# Antibody variants against LYR motif-containing protein 2

The target is LYR motif-containing protein 2 from Agaricomycetes: MQELTLKHFILKQRVINLYRQAARACRTIPDRQTRRETLSWIRIEFERNRYIHDTAVIEDKLATGIRELRRSLPGMDFTSSSTRR

The starting antibody Fv, numbered sequentially along each chain, with H: and L: marking its heavy- and light-chain residues: VH: EVQLLESGGGLVQPGGSLRLSCAASGFTFSKYDMSWVRQAPGKGLEWVSSIESYDGSTYYADSVKGRFTISRDNSKNTLYLQMNSLRAEDTAVYYCARGLIPSIFETYELDVWGQGTTVTVSS VL: QAVLTQPASLSASPGASASLTCTLRSGLSVSGYGIYWYQQKPGSPPQYLLRYFNAYFKQQGSGVPSRFSGSKDASANAGILLISGLQSEDEADYYCMIGLDDRRVFGGGTKLTVL

Folding the sequences together gives this model.
């Protein structure tokens, strides 16, 4: 049964924000071809999830997706910027 | 200490049925996608079926679709494979394998495998 | 045509490197797929080694030595498993795999002999 709730809307916004964050992090990839391939792959993977309506599934996928993005993309880790001081 | 233990294999005639079980321990079973992979004697690996952790969506190789049914019982930490209308080409070692916790990124690795259970389909 | 093609066998000397290939069929581009690698020793289940999509999206399996690494050869449309510093314990069957929609597809496997 499709659910039209505030929780679903909030989670959808968090997914969009995570995608935007990942796309921004990809801009730090120096090689142009690698940057394009990585962003294209990230976009495809986010699009696979757009029809998921179960909020518990969305929450689980968000939590693991955040962890994977932080492990994979250096631009996702804001703590590394402190080393320039 | 993550463990998967298959059981239920045996000798069965063509057209027969068999149910495989996979007992899971050492991890939160309900959070992980699970798969069956088989290996015929002297042959390579063949993916058979997968079941998603949360929504229970199921997927099957074309070679078994309509004949095999994957299921899970999260209260018993057990994965099942119901095999109907068995054929000689279904003869194989059947492995239970654990996927990762679902992510926005579809990852397909099977990071923990059981020891396998043998199914022989022969008259 | 097979989705993934692996050579049936490969031999290499202890201490040397082995480069195992996993070629995607015509119509599929290796650049679009993560390549997953498994090791299987006789009488044992497969063990997950690693996956490789590119330099940023790659993952080493738990406990897998760093001498195992993945790459791609775009001109050959192939995933590559590199095993450096070969040891006798590396003698095994090696399978590549890709995800294709909701399916998993394995290559036929390569038997690596360390002589």
């Amino acid at each position: 049964m499709q659910e039209l709730t505030l929780k679903h809307f909030i989670l959808k916004q968090r997914v969009i924000n995570l995608y935007r964050q990942a796309a921004r992090a990809c801009r730090t990839i120096p090689d142009r071809q690698t940057r394009r391939e990585t962003l294209s792959w990230i976009r495809i993977e986010f699009e696979r999830n757009r029809y998921i309506h179960d909020t518990a599934v969305i929450e689980d996928k968000l939590a693991t997706g955040i962890r994977e993005l932080r492990r994979s993309l250096p631009g996702m880790d804001f703590t590394s910027s402190s080393t320039r001081r | 200490e993550v463990q998967l233990l298959e059981s239920g294999g045996g000798l069965v005639q063509p057209g027969g049925s068999l149910r495989l079980s996979c007992a899971a321990s050492g991890f939160t079973f309900s959070k992980y996608d699970m798969s069956w992979v088989r290996q015929a004697p002297g042959k390579g690996l063949e993916w058979v079926s997968s079941i998603e952790s949360y929504d229970g969506s199921t997927y099957y190789a074309d070679s078994v679709k309509g004949r095999f049914t994957i299921s899970r019982d999260n209260s018993k930490n057990t994965l099942y494979l119901q095999m109907n209308s068995l054929r000689a080409e279904d003869t194989a070692v059947y492995y239970c394998a654990r996927g990762l916790i679902p992510s926005i990124f579809e990852t397909y690795e099977l990071d923990v495998w059981g020891q396998g259970t043998t199914v022989t389909v022969s008259s | 045509q097979a989705v993934l093609t692996q050579p049936a066998s490969l031999s290499a000397s202890p201490g040397a490197s082995a480069s195992l290939t996993c070629t995607l069929r015509s119509g599929l581009s290796v650049s679009g797929y993560g390549i997953y690698w498994y090791q299987q020793k006789p009488g044992s289940p497969p063990q997950y080694l690693l996956r490789y999509f590119n330099a940023y999206f790659k993952q080493q399996g738990s406990g897998v030595p760093s001498r195992f690494s993945g790459s791609k050869d775009a001109s050959a449309n192939a995933g590559i498993l590199l095993i450096s510093g070969l040891q006798s314990e590396d003698e095994a069957d090696y399978y590549c795999m890709i995800g294709l929609d909701d399916r998993r597809v394995f290559g036929g496997g390569t038997k690596l002999t360390v002589l």

All structures and outcomes here come from a computational model, so they are plausible predictions that no experiment has checked.

1. With H:I104L + L:Y56V, the antibody ranks better than the start and becomes the working design. In CDR-H3, H:Leu104 keeps the isoleucine's contacts with target Phe46, Lys61 and Asn49, adding packing against Asn49 and Gly65 and a backbone hydrogen bond to Thr64. In CDR-L2, the smaller L:Val56 stays on target Ile29 but trades Thr34 and Pro74 for Thr38, Ser72 and Leu73. Both side chains suit these partly nonpolar surfaces, and either could account for the gain.

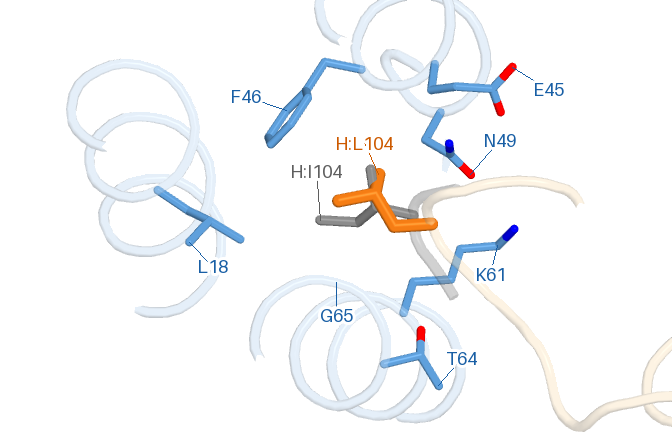
H:I104L near target Phe46, Asn49, Lys61 and Thr64, with the old side chain gray, the new one orange and target residues blue. Each close-up shows one of several predicted models, with close polar atoms joined by dashes; the description keeps to bonds found in a majority of the models.

2. H:K31E + H:S103K + H:L104T + L:F53Y gives a far poorer predicted binder, which the model cannot place reliably. In the working design, H:Lys31 of CDR-H1 forms a salt bridge with target Asp60, which glutamate would probably repel. Likewise, H:Lys103 would bring positive charge near target Lys61, and H:Thr104 would offer Phe46 less hydrophobic surface. These effects cannot be separated from that of the new hydroxyl near target Trp41.

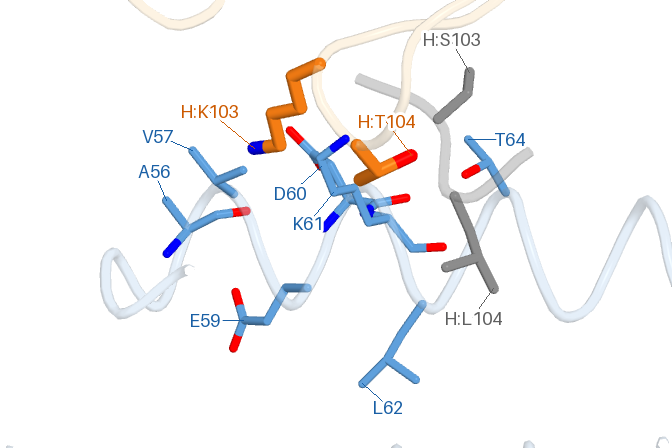
H:L104T and H:S103K, overlaid on the working design's pose, near target Asp60, Lys61 and Thr64.

3. After H:D33T + H:P102G, computed binding goes down sharply. Neither residue at H:33 holds a steady contact with the target. H:Pro102, however, rests against target Asp60 and Lys61, whereas glycine only grazes Lys61 and Thr64, and the backbone hydrogen bond from H:Leu104 to Thr64 disappears. Exchanging a rigid residue for a flexible one may loosen CDR-H3, though an indirect effect of H:D33T remains possible.

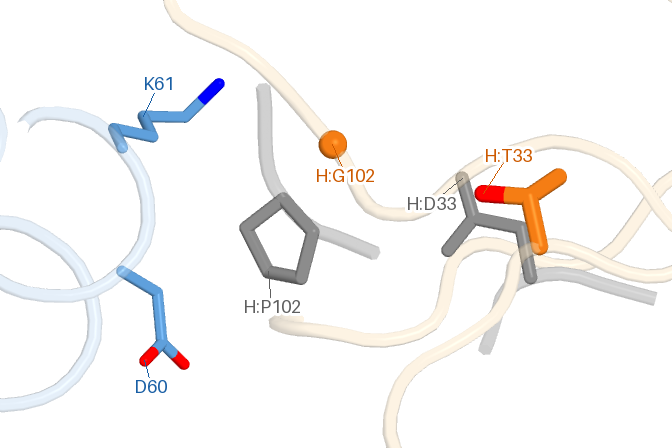
H:P102G and H:D33T with target Asp60 and Lys61.

4. H:F105L ranks worse. H:Phe105 lies between target helices, against Trp41, Ile42 and Glu45 on one side and Gly65, Glu68 and Leu69 on the other. Leucine keeps most of this, exchanging Gly65 for Phe46, but its neighbor H:Leu104 loses Gly65 and the hydrogen bond to Thr64 while picking up Leu62. In this setting, the loop seems to settle less favorably around the smaller side chain.

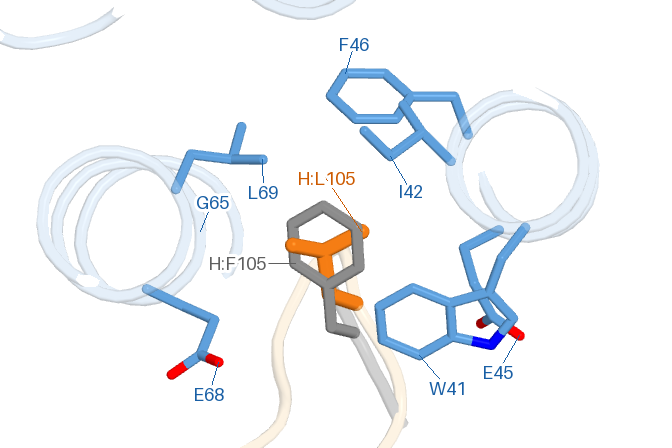
H:F105L among target Trp41, Phe46, Gly65 and Leu69.

5. H:K31R + H:Y54G + H:L104P + L:F57Y ranks far worse, and no dependable complex emerges. Arginine preserves the charge facing target Asp60, but glycine removes the CDR-H2 ring that covers Val57. Proline at H:104 removes a backbone NH and constrains a segment that hydrogen-bonds to the target, while L:Tyr57 brings a hydroxyl toward Trp41 and Ile42. Several of these could contribute.

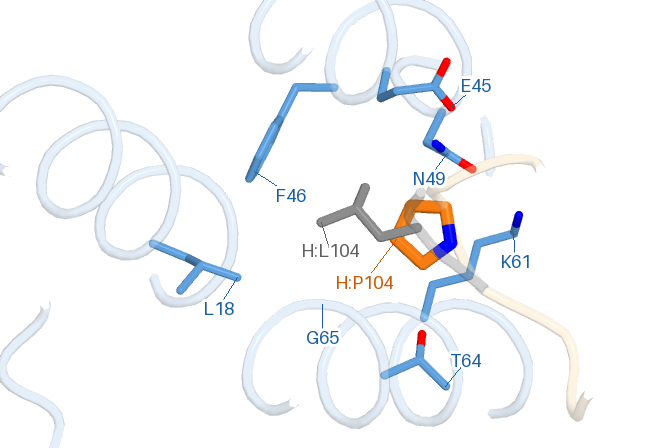
H:L104P, set on the working design's pose, beside target Phe46, Asn49 and Thr64.

6. The pair L:R51L + L:F57K sends computed binding far down and leaves the docking uncertain. Leucine cannot maintain the salt bridge from framework residue L:Arg51 to target Glu68. Lysine puts a charge where the ring of L:Phe57 nestles against target Thr38, Trp41 and Ile42. Each mutation looks chemically mismatched to its site, but the step does not apportion the loss.

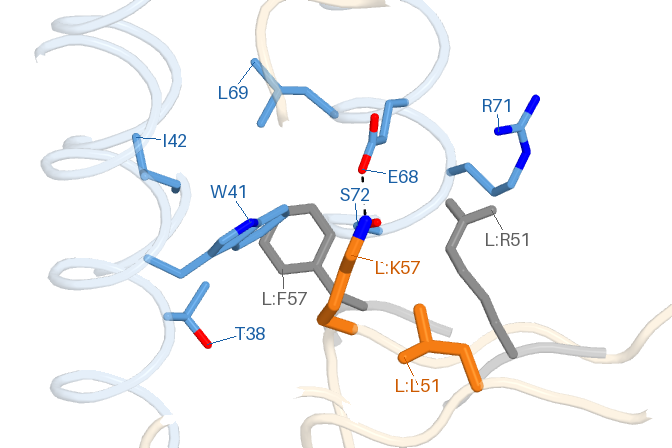
L:F57K and L:R51L with target Trp41, Ile42, Glu68 and Arg71.

7. Combining H:K31Y + H:Y54H + H:P102Y + L:K58E makes a much poorer predicted binder, with no trustworthy placement on the target. The lysine that pairs with target Asp60 is gone, the ring on Val57 becomes smaller and more polar, and a bulky tyrosine replaces the proline beside Lys61. L:Lys58 meets target Arg71 through a backbone hydrogen bond, so its charge reversal is harder to interpret.

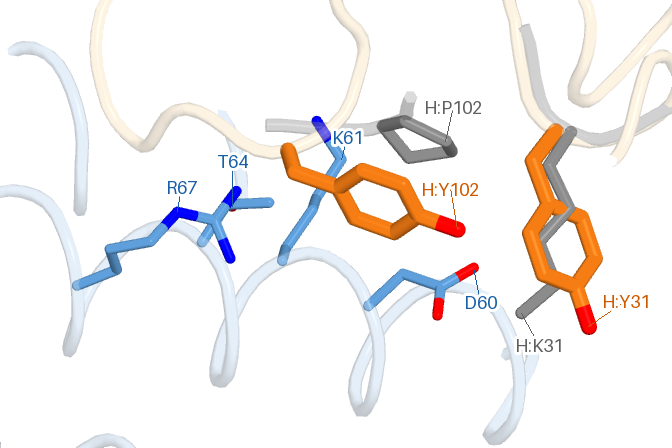
H:P102Y and H:K31Y, superposed on the working design's pose, near target Asp60, Lys61 and Thr64.

8. With H:I101D, computed binding drops steeply, and the model no longer settles on an arrangement. H:Ile101 in CDR-H3 lies against target Thr64. Aspartate is shorter, charged and costly to shield from water, so the likely reading is that this position needs nonpolar bulk, either for that contact or to support the loop.

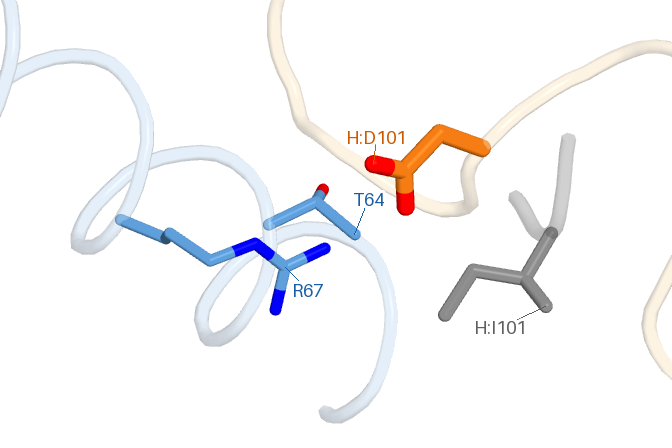
H:I101D, overlaid on the working design's pose, with target Thr64 and Arg67.

9. H:S103Y ranks much worse. Tyrosine retains the serine's backbone hydrogen bond to target Lys61 and even adds packing against Thr64. Elsewhere, H:Pro102 leaves target Asp60 and L:Val56 leaves Ile29. The large ring may shift how the antibody sits, but these modest changes do not fully explain so large a fall.

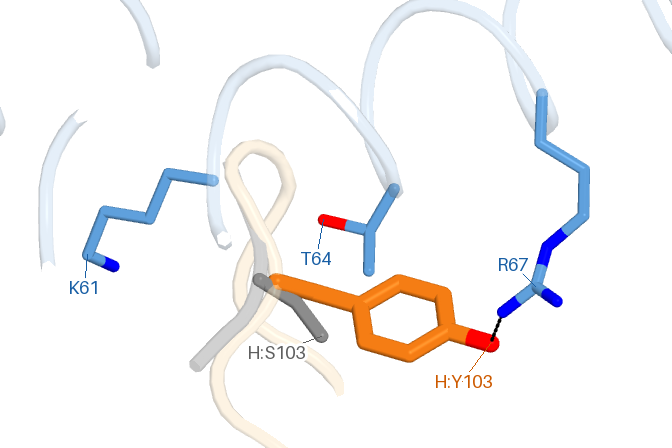
H:S103Y beside target Lys61, Thr64 and Arg67.

10. The variant H:P102E + H:F105V is a far poorer predicted binder whose position on the target is unresolved. Glutamate removes the proline's constraint and brings an acid near target Asp60. Valine is probably too short to span from target Trp41 to Leu69 as the phenylalanine does. Either change, or both, could be responsible.

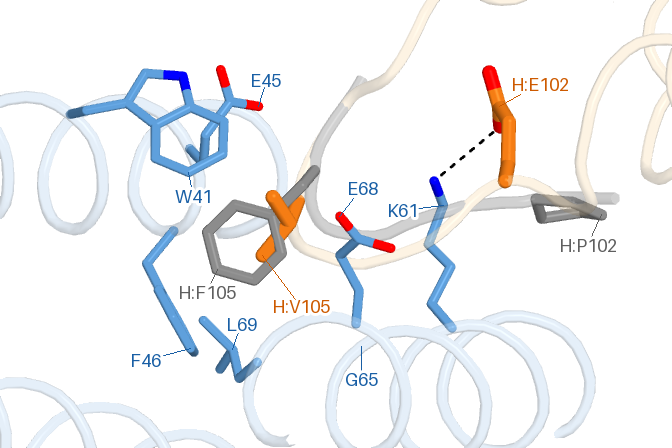
H:F105V and H:P102E with target Trp41, Lys61 and Leu69.

11. For H:F105T + H:E106R, computed binding goes down. H:Thr105 still touches target Trp41 and hydrogen-bonds to Glu68, but gives up the ring's other packing, including Ile42 and Leu69. H:Arg106 lies against target Glu45, yet replaces the glutamate's salt bridge to Arg48 with neighboring positive charges. The new hydrogen bond apparently does not repay the combined losses.

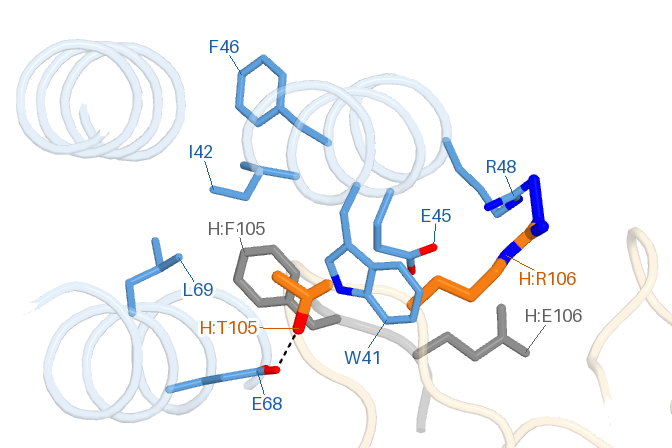
H:F105T and H:E106R near target Trp41, Glu45, Arg48 and Glu68.

12. H:F105L + L:F57W ranks far worse, without a convincing model of the complex. The leucine alone costs less in step 4, which points to the tryptophan as the added burden. L:Phe57 fits among target Thr38, Trp41, Ile42, Glu68 and Ser72, and an indole may be too large for that space.

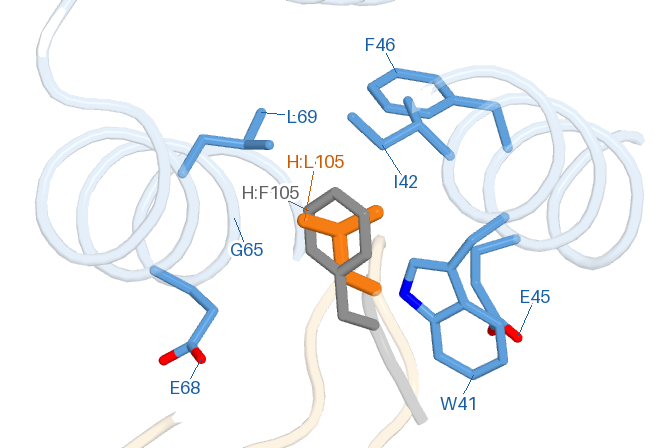
H:F105L with target Trp41, Ile42, Glu68 and Leu69.

13. Introducing L:R51H + L:V56N lowers computed binding greatly, and the new contacts cannot be read with confidence. Histidine, shorter and mostly neutral, is unlikely to preserve the salt bridge to target Glu68. Asparagine places a polar amide where valine meets target Ile29 and Leu73. As in step 6, the arginine is lost alongside another mutation, so its own worth remains uncertain.

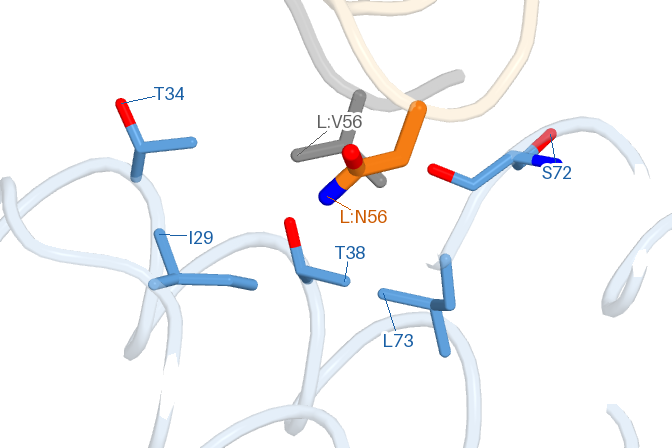
L:V56N, set on the working design's pose, near target Ile29, Thr38 and Leu73.

14. With H:L104I + H:F105L + L:G34M + L:V56Y, the antibody is a better predicted binder and becomes the working design. The mutations of step 1 are reversed: H:Ile104 contacts target Phe46, Lys61 and Leu62, and L:Tyr56 covers Ile29, Thr34, Leu73 and Pro74, with a backbone hydrogen bond to Ser72. H:Leu105 now meets target Phe46 and no longer Trp41, while L:Met34 in CDR-L1 reaches Trp41, where glycine made no lasting contact. Methionine may thus compensate for the leucine that hurts in step 4, although no variant tests it alone.

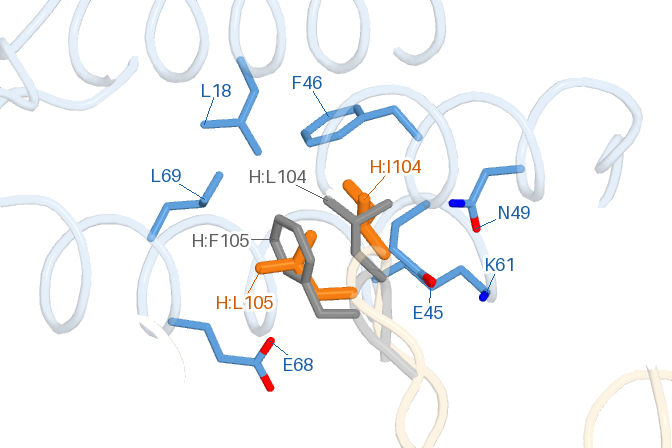
H:L104I and H:F105L among target Phe46, Asn49, Lys61 and Leu69.

15. L:F53N ranks far worse than this working design. The CDR-L2 phenylalanine lies against target Glu37 and Trp41, whereas asparagine scarcely reaches the tryptophan. A new salt bridge from H:Glu106 to target Lys61 does not offset the change, suggesting that broad nonpolar cover over Trp41 matters considerably.

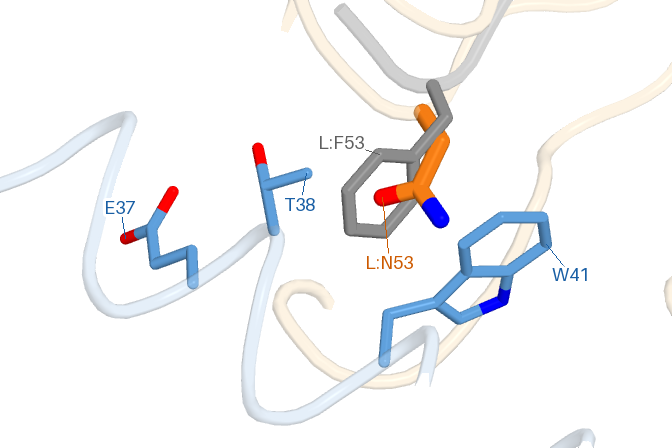
L:F53N beside target Glu37, Thr38 and Trp41.

16. After H:L100S, computed binding goes up, and the mutation joins the working design. Neither leucine nor serine at this CDR-H3 position touches the target consistently. Elsewhere, H:Tyr54 gains packing against target Lys61 and L:Asp102 in CDR-L3 forms a salt bridge with Arg48, while L:Tyr56 loses its hydrogen bond to Ser72. The benefit is presumably indirect, perhaps from the loops settling differently around a smaller residue.

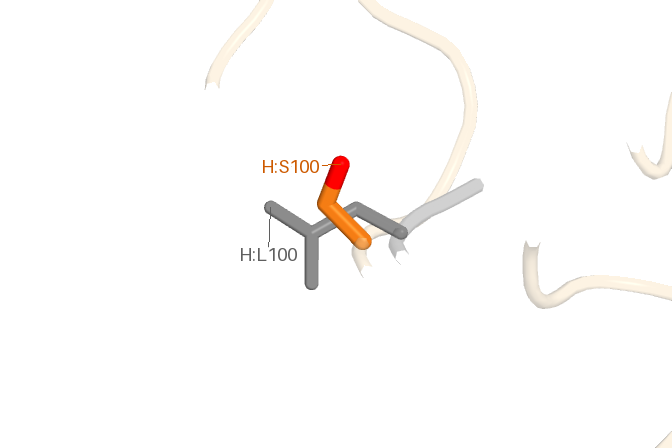
H:L100S, with no target residue near enough to be shown.

17. H:Y108W + L:S31N yields a poorer predicted binder. Little changes locally: either ring at H:108 only brushes target Arg48, and asparagine at L:31 contacts Glu37 as serine does. H:Leu105 gains contact with target Trp41, but the salt bridge from L:Asp102 to Arg48 is lost. That may explain the decline, though it cannot be assigned to either mutation.

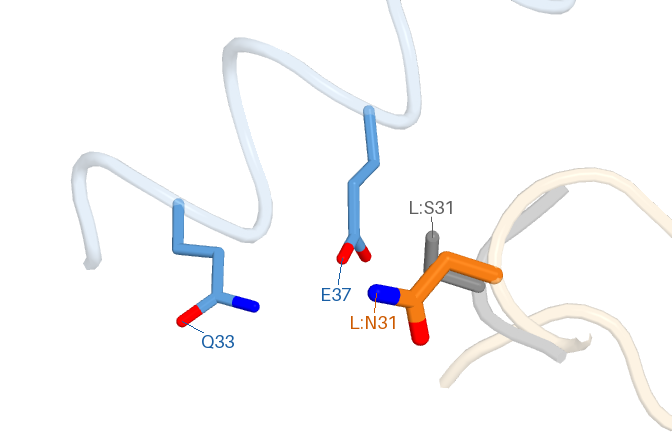
L:S31N with target Gln33 and Glu37.

18. L:S31Y leaves computed binding essentially unchanged, so the working design keeps its serine. Tyrosine contacts target Gln33 instead of Glu37, and L:Arg51 comes close to the similarly charged target Arg71. This looks like an even exchange at a fairly tolerant edge of the interface.

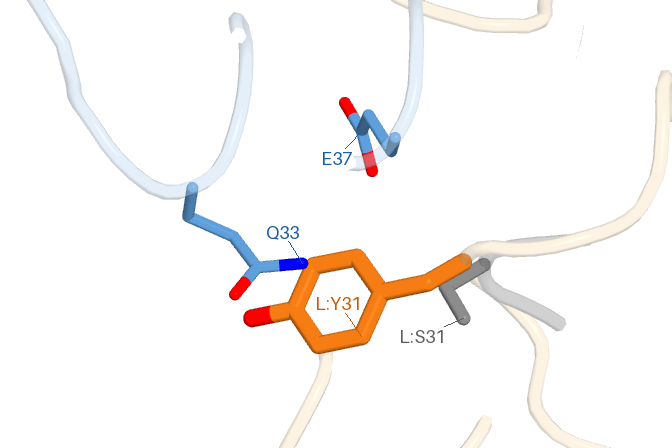
L:S31Y with target Gln33 and Glu37.

The best design overall is that of step 16. It differs from the start by H:L100S + H:F105L + L:G34M, ranks far better, and has a confidently predicted interface.

Its sequence is: VH: EVQLLESGGGLVQPGGSLRLSCAASGFTFSKYDMSWVRQAPGKGLEWVSSIESYDGSTYYADSVKGRFTISRDNSKNTLYLQMNSLRAEDTAVYYCARGSIPSILETYELDVWGQGTTVTVSS VL: QAVLTQPASLSASPGASASLTCTLRSGLSVSGYMIYWYQQKPGSPPQYLLRYFNAYFKQQGSGVPSRFSGSKDASANAGILLISGLQSEDEADYYCMIGLDDRRVFGGGTKLTVL

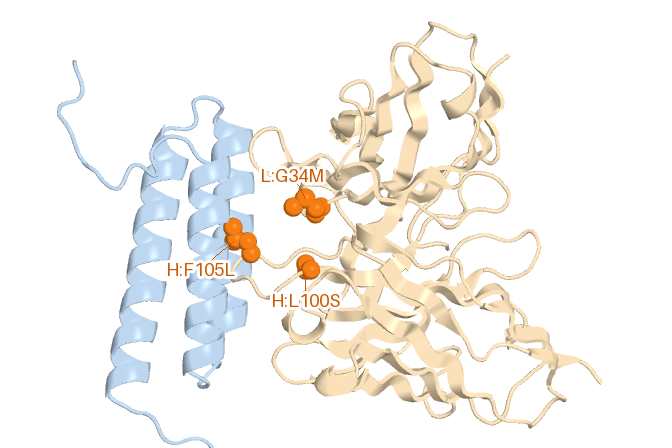
The whole final complex, with the target pale blue, the antibody pale orange and side chains that differ from the start as orange spheres.

The predictions favor a binder that lays well-fitted hydrophobic side chains along the target's helices. In CDR-H3, that means aliphatic residues at H:104 and H:105 against target Phe46, Leu62 and Leu69, and nonpolar H:Ile101 on Thr64. Proline at H:102 and a small residue at H:103 appear to suit the loop's backbone hydrogen bonds to the target, and serine is preferred to leucine at H:100. The choice at H:105 depends on context, since leucine loses to phenylalanine as a lone change but belongs to the best combination.

On the light chain, the model favors covering target Trp41 with L:Met34, L:Phe53 and L:Phe57, while tyrosine or valine at L:56 meets the patch around Ile29 and Leu73. Polar contacts complete the site, with L:Asn54 hydrogen-bonding to target Thr38 and the acids H:Glu106 and L:Asp102 pairing with Arg48.

The clearest things to avoid are an acid at H:101, a bulky ring at H:103, a small polar residue at L:53 and tryptophan at L:57. With less certainty, because those mutations come in groups, the predictions also disfavor replacing H:Pro102 or L:Arg51, putting polar residues in the hydrophobic contacts, and facing target Asp60 or Arg48 with a like charge.